# Side-chain changes in a minibinder against a bacterial SCP2 domain

The target was a bacterial SCP2 domain-containing protein, or possibly one domain of it. Its site was a largely helical surface near the C-terminus, where aromatic and methionine side chains lay among polar residues.

Target sequence: MAVDIQKLFNEEVPSKIAKNPDGAKAIGGKYQFDITGEGGGQWFLDLNAASAQAGNPGGADVTITISSTDFQKLYENPQANGMQLYFAGKLKFVGNQMLAMKLNKLFEL

Starting binder, 68 residues: MSAKEFVRAVKEGIKEAVKEGRDEEEVERRLKEVLEMFKEAEDDEEYREAYRQMKSLERLVKELYRSQ

In silico complex, binder last:
């Protein structure tokens, strides 16, 4: 099942954070998502402040780079597909890689 | 995710990377990064065993590349 990345980051994630700010703060961290290819974009999530925005304001603890096509696989099952994408060089982390292990919790809010 | 499930995901990720012809040094570096993440986990017998299993994957990587 394909996910609409624009809708996910522009509408669903901000809504989930707003509905559960304590859950977002429990995950914590500042995440920059750089999603390449068609349907992609840049998004910055500050889970410590329970906020989300489009763009790249800087200051992220971890920058996550992935193509829009590969993001579909990541979103379907972050735990199972994340490591496969990571070792294949299709999912890249720059910065605090331990925060990347919390991606499944972010998408489960 | 259980530690056992995580070890399986790491092992499958390595096998796919080798199958795709990724550079051995890059795969070894990524495995080292995963191991470092696990060393910071709270101590738990299940997680200690998972760490040992993942540590053994360093040899698996070398063996898979030697067979190419």

All structures and effects were computed rather than measured, each effect by comparing predicted interfaces. Each candidate was built on the best design so far, called the reference, and compared with it. All changes were to the binder, and every residue numbered 79 or above belongs to the target.

In the starting design, binder helix 1 lay against target M83, F87 and M101. Helix 2 met Y86, F87, Q97, M98 and M101, while the loop between the helices reached A88.

## 1. G13→I and M37→H

G13→I with M37→H was predicted to be highly damaging. G13, in helix 1, had grazed target M83, Q84 and F87, while M37, in helix 2, had packed against Q97 and M101. The candidate could not be placed confidently. Isoleucine may have crowded a close approach, or polar histidine may have suited the methionine-rich patch poorly.

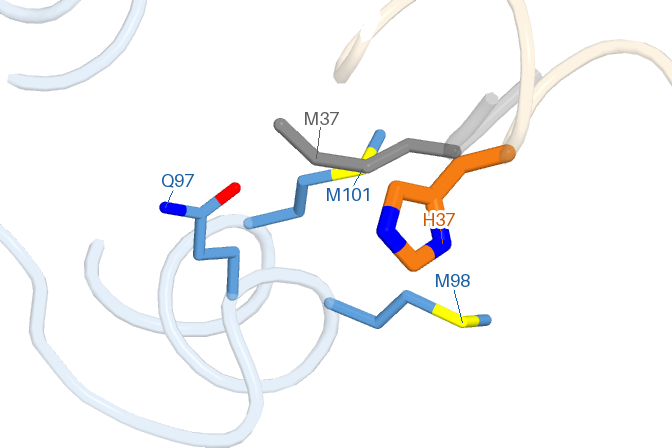
M37→H near target Q97, M98 and M101, overlaid on the earlier pose, with the old side chain gray, the new one orange and target residues blue. Throughout, dashed lines are the polar contacts of just the one model drawn; some don't hold up in repeat predictions, and the text doesn't count them.

## 2. R22→W and R30→Y

The calculation strongly disfavored R22→W with R30→Y. Loop residue R22 had hydrogen-bonded to the backbone of target A88, and R30, in helix 2, to that of Y86 while resting on Y86 and F87. No reliable pose emerged. Rigid rings may have been poor substitutes for flexible arginines reaching toward the backbone.

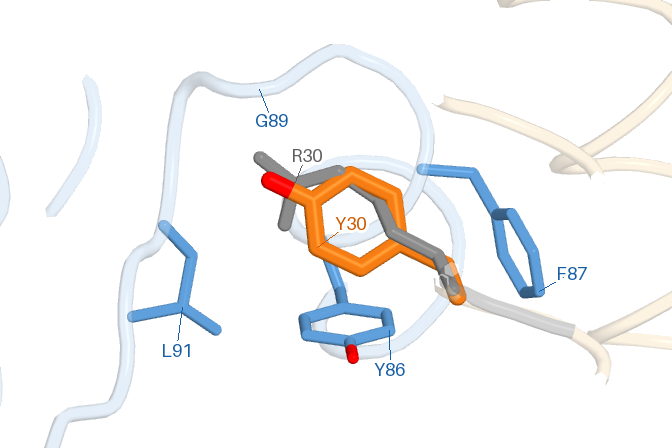
R30→Y, overlaid on the earlier pose, with target Y86, F87, G89 and L91.

## 3. I14→Y and R30→S

Computed binding went down with I14→Y and R30→S. I14, in helix 1, had been among the side chains surrounding target F87. Tyrosine added bulk there, while serine was probably too short to cover Y86 and F87 as R30 had. The binding mode was uncertain, so neither explanation could be checked.

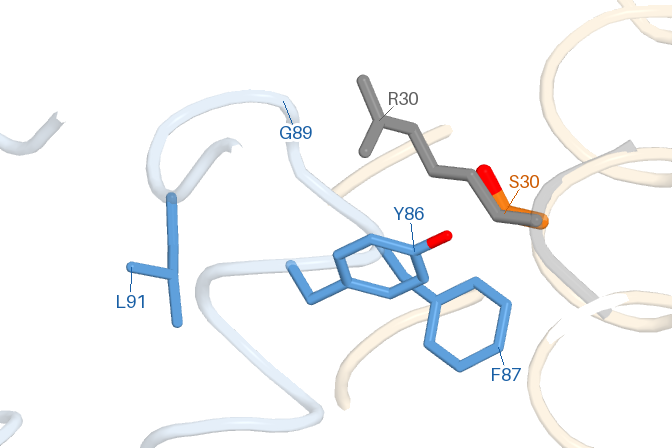
R30→S with target Y86, F87, G89 and L91.

## 4. V27→M and E33→Q

V27→M and E33→Q, both in helix 2, were predicted to be harmless but brought no gain. The longer methionine turned a marginal contact with target F87 into steady packing. Glutamine preserved the hydrogen bond to Y86, suggesting that this bond did not require a negative charge. The reference was retained.

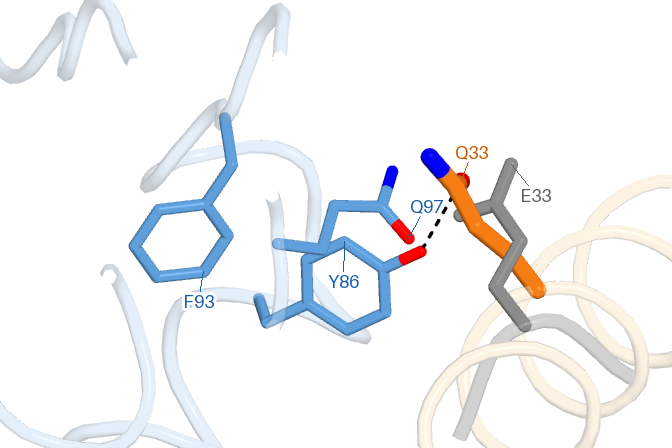
E33→Q with target Y86, F93 and Q97.

## 5. M1→Q and L60→A

M1→Q together with L60→A left computed binding about level. Glutamine lay against target Q79 as the N-terminal methionine had, and position 60, in helix 3, made no lasting target contact in either form. Binder Y47 gained a contact with M101, to no evident benefit. Neither change was carried forward.

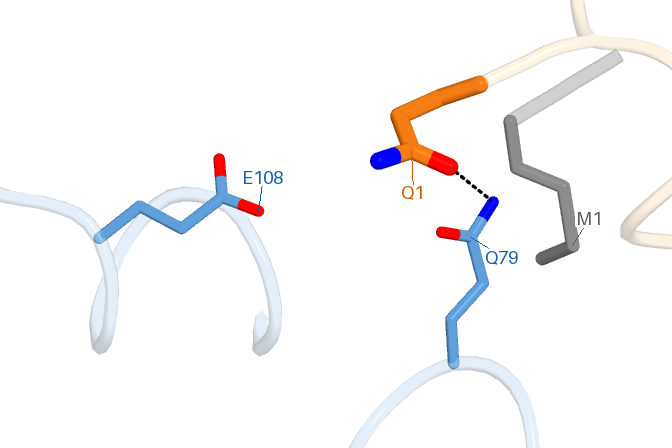
M1→Q with target Q79 and E108.

## 6. I14→V and E20→L

The helix 1 pair I14→V and E20→L was predicted to be tolerated, without improving on the reference. The smaller valine still reached target F87, although binder V34 lost its contact with that ring. E20 had only brushed A88 and K90, so little was given up when leucine failed to engage the target.

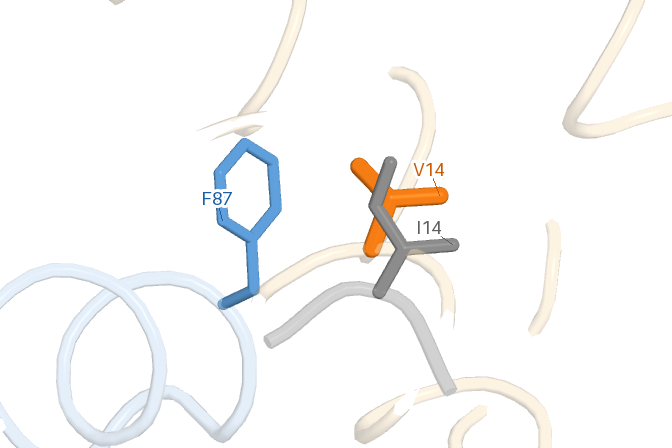
I14→V beside target F87.

## 7. R30→W and V34→L

R30→W with V34→L was predicted to diminish binding sharply. The original residues, a turn apart in helix 2, had both packed on target Y86 and F87. The candidate had no dependable pose. The bulkier pair may have overfilled the space beside those rings, and tryptophan may have been unable to reproduce the arginine's hydrogen bond.

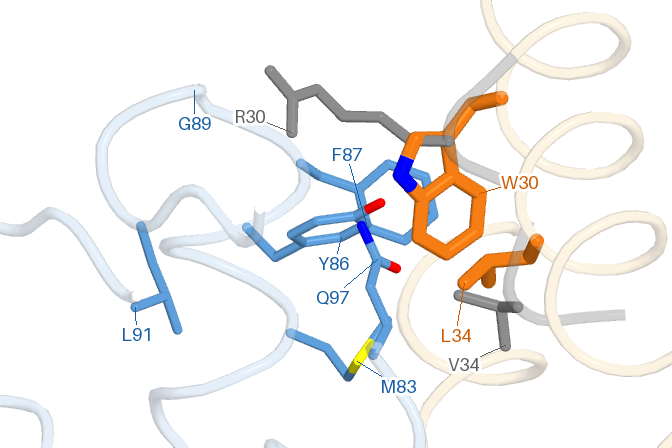
R30→W and V34→L with target M83, Y86, F87, G89, L91 and Q97.

## 8. G13→S and E40→D

G13→S and E40→D were together predicted to be harmful. Serine introduced a hydroxyl where glycine had skimmed target M83, Q84 and F87. Aspartate shortened the helix 2 side chain that had leaned on M98. Either could have disturbed the fit, but the placement was too uncertain to tell.

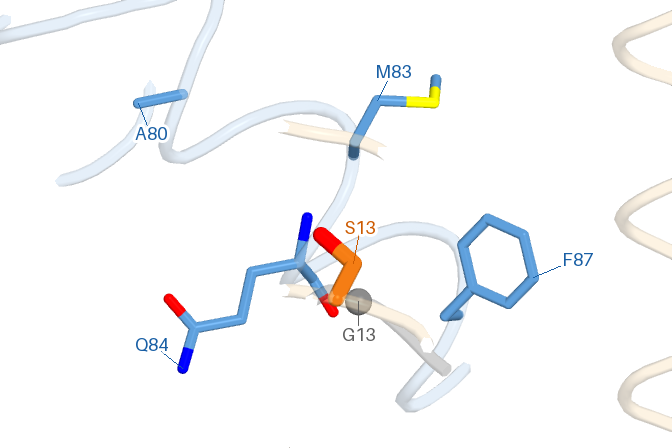
G13→S with target A80, M83, Q84 and F87.

## 9. R22→V and M37→V

R22→V with M37→V was predicted to boost binding greatly. V22 still packed on target A88, without the arginine's hydrogen bond, and V37 touched M98 as well as Q97 and M101. Binder R30 now bonded to Y86 through its own backbone, replacing its bond to the Y86 backbone, and also bonded to the backbone of F87. V34 lost contact with F87.

The compact valines may have let the binder settle more snugly, though their contributions were not separated. This candidate became the reference.

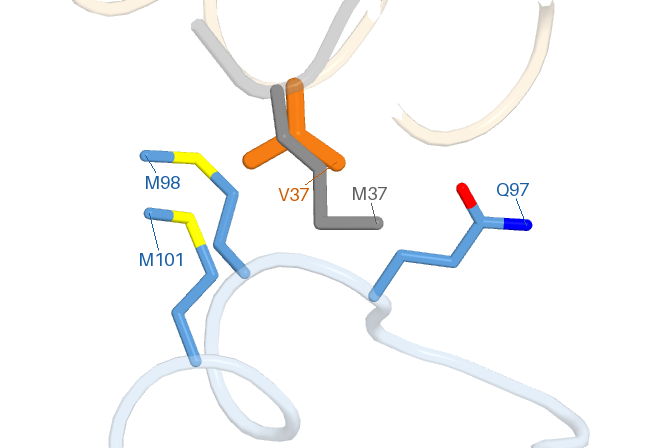
M37→V with target Q97, M98 and M101.

## 10. F6→Y and A17→E

Computed binding fell steeply with F6→Y and A17→E, both in helix 1. The ring at position 6 shifted from target M83 to M101, and glutamate reached A88 as well as F87. Despite new packing elsewhere, the binder lost a salt bridge between E20 and K90, the V22 contact with A88 and the R30 backbone bond to Y86. A longer, charged side chain beside nonpolar F87 may have displaced this end of the interface.

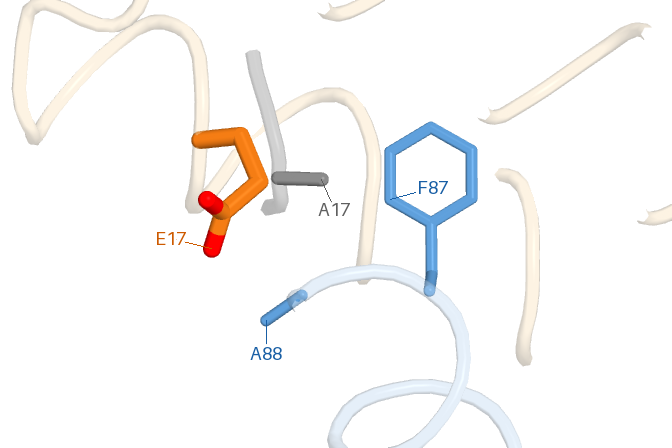
A17→E with target F87 and A88.

## 11. G13→A and R30→H

G13→A combined with R30→H was disfavored by the calculation. Alanine packed against target M83, Q84 and F87. Histidine stayed on Y86 and F87 and bonded to the Y86 backbone, but did not reproduce the arginine's hydrogen bonds. Binder V27 and V34 gained contact with F87, while the E20–K90 salt bridge and V22–A88 contact disappeared. Added packing apparently did not offset these losses.

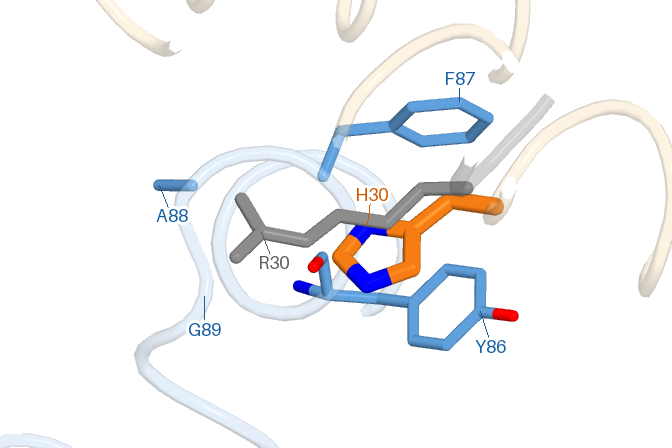
R30→H with target Y86, F87, A88 and G89.

## 12. A9→L and E16→V

A9→L and E16→V, in helix 1, were predicted to be advantageous. Leucine reached target Q79 and A80, whereas alanine had touched M83. Valine kept the contact with Q84 while removing a charge. Binder E33 gained a hydrogen bond to Q97 and V34 returned to F87, although F6 left M83. A better nonpolar fit along the target helix was a plausible reason, and both changes entered the reference.

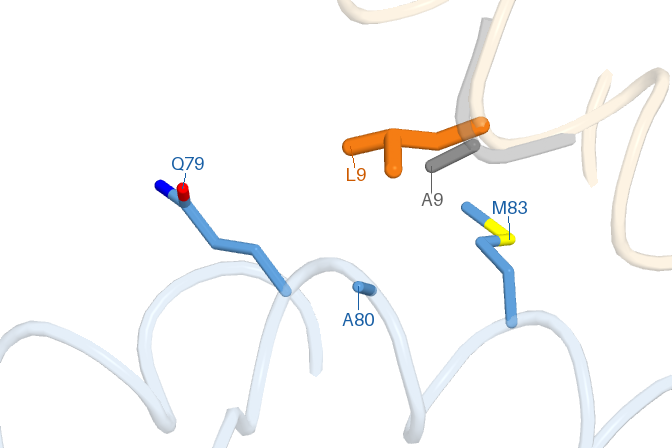
A9→L with target Q79, A80 and M83.

## 13. F6→Y and V27→I

F6→Y paired with V27→I was predicted to diminish binding. Tyrosine lost the faint contact that F6 had made with target M101, and isoleucine stayed as marginal to F87 as valine had been. The E33 hydrogen bond to Q97 was also lost, which may have mattered, but the local contacts explained little.

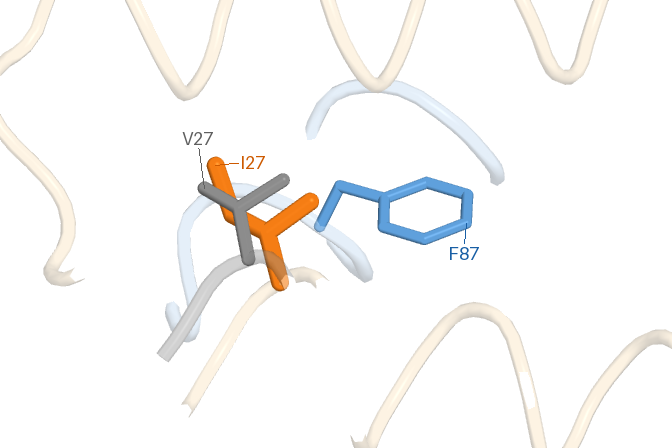
V27→I beside target F87.

## 14. V34→F and V37→Y

The calculation disfavored V34→F with V37→Y. F34 kept target Y86 but traded F87 for M83. Y37 kept M98, left Q97 and hydrogen-bonded to N96. Between them, binder E33 lost its bonds to both Y86 and Q97, suggesting that the large rings had pushed this stretch of helix 2 out of position.

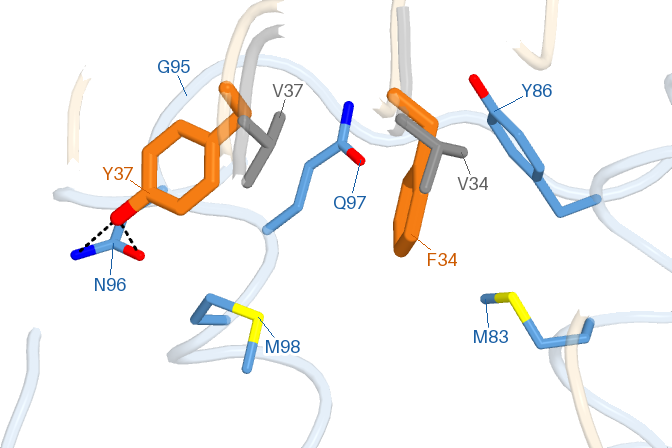
V34→F and V37→Y, with the old binder overlaid on the new pose, near target M83, Y86, G95, N96, Q97 and M98.

## 15. L31→I and E40→K

Computed binding declined with L31→I and E40→K. Isoleucine still packed on target F87, and lysine, like glutamate, only grazed M98. Binder F6 regained M83, but helix 2 lost the E33–Q97 bond and the packing of V34 on F87 and F38 on M101. Either the altered branching or the reversed charge could have shifted the helix.

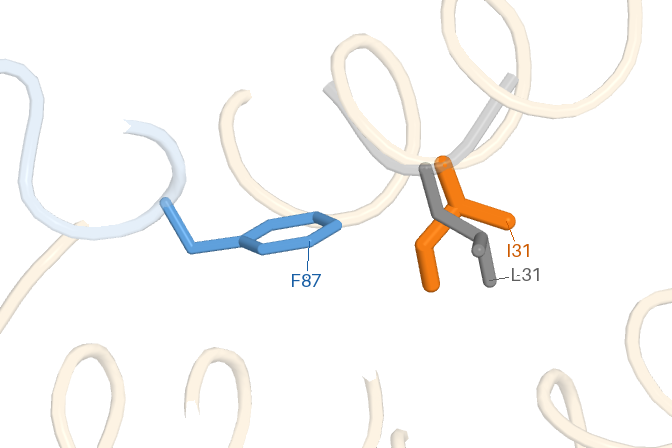
L31→I beside target F87.

## 16. V22→I and E33→T

V22→I with E33→T was predicted to be neutral. Isoleucine covered target A88 as valine had. Threonine packed against Q97 but gave up the hydrogen bonds to Y86 and Q97, so those bonds appeared dispensable in this combination, and their loss alone may not explain earlier setbacks. The reference stayed unchanged.

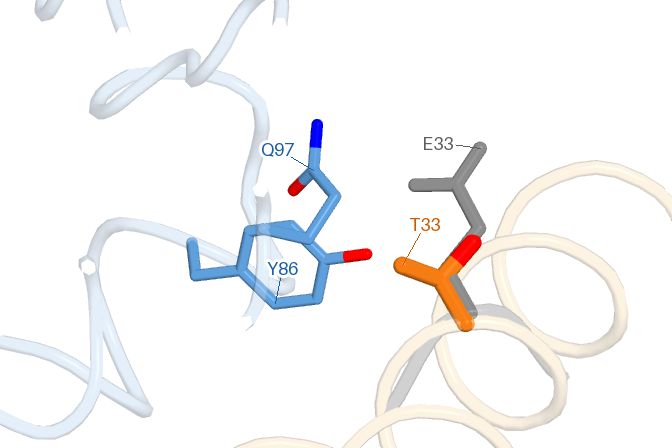
E33→T with target Y86 and Q97.

## 17. R30→I and V37→F

R30→I and V37→F were predicted to be severely damaging. Isoleucine kept the packing on target Y86 and F87 but none of the hydrogen bonds. F37 reached M101 in addition to Q97 and M98, yet binder F38 lost M101, E33 lost Q97 and L9 lost A80. New contacts from F6 and V27 did not compensate. Lost polar anchoring and excess bulk were both plausible causes.

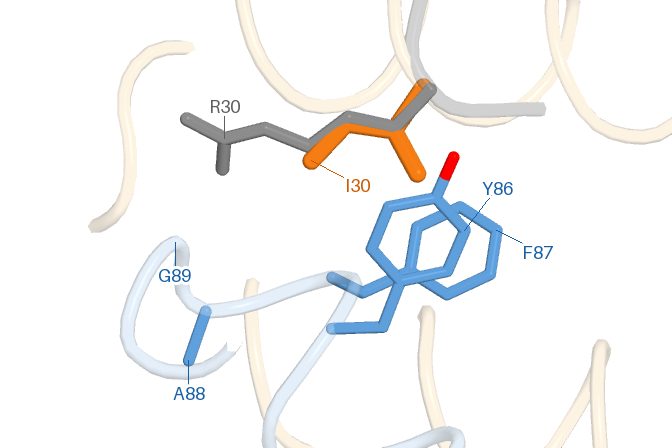
R30→I with target Y86, F87, A88 and G89.

## 18. M1→Q and F6→Y

M1→Q with F6→Y was predicted to be helpful. Glutamine remained against target Q79 and added a hydrogen bond, as paired amides can. Tyrosine, like phenylalanine, only brushed M101. The new bond may explain the gain, but neither change was tested alone, and neither had produced an improvement with earlier partners. Both were carried forward.

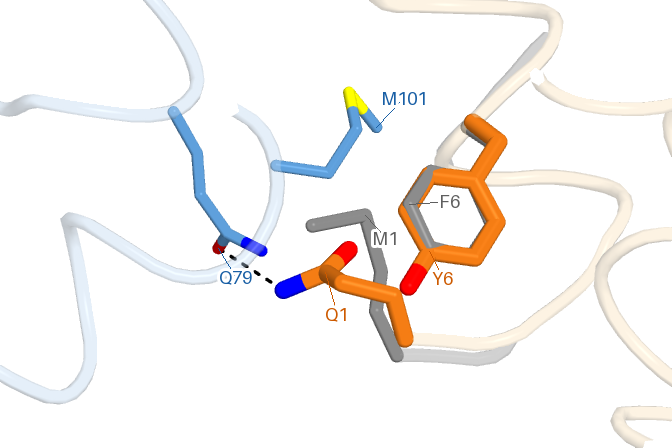
M1→Q and F6→Y with target Q79 and M101.

## The final design and what the target favored

Candidate 18 was the best overall, carrying M1→Q, F6→Y, A9→L, E16→V, R22→V and M37→V. Its interface was modelled confidently, and its predicted binding was far better than that of the starting design.

Final binder: QSAKEYVRLVKEGIKVAVKEGVDEEEVERRLKEVLEVFKEAEDDEEYREAYRQMKSLERLVKELYRSQ

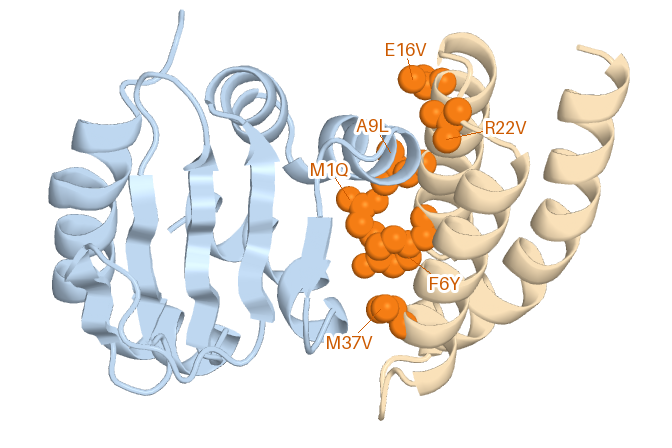
The final complex, with the target pale blue, the binder pale orange and side chains that differ from the start as orange spheres.

The predictions favored a nonpolar pocket around target F87, formed by binder V10, I14, A17, L31 and V34, with R30 supplying both packing and hydrogen bonds at Y86 and F87. They also favored compact aliphatic residues at position 22 against A88 and position 37 against Q97 and M98, with F38 beside M101. Leucine at 9 and valine at 16 suited the surface from Q79 to Q84. At the edges, Q1 bonded to Q79 and E20 paired with K90, while position 33 accepted glutamate, glutamine or threonine.

The calculations argued against replacing G13 or R30, enlarging V34, placing a ring at 37 or putting glutamate at 17. Because every change was tested with a partner, these cautions remained inferences. Overall, the predictions favored close-fitting nonpolar side chains and a retained R30 over added bulk at the center of the interface.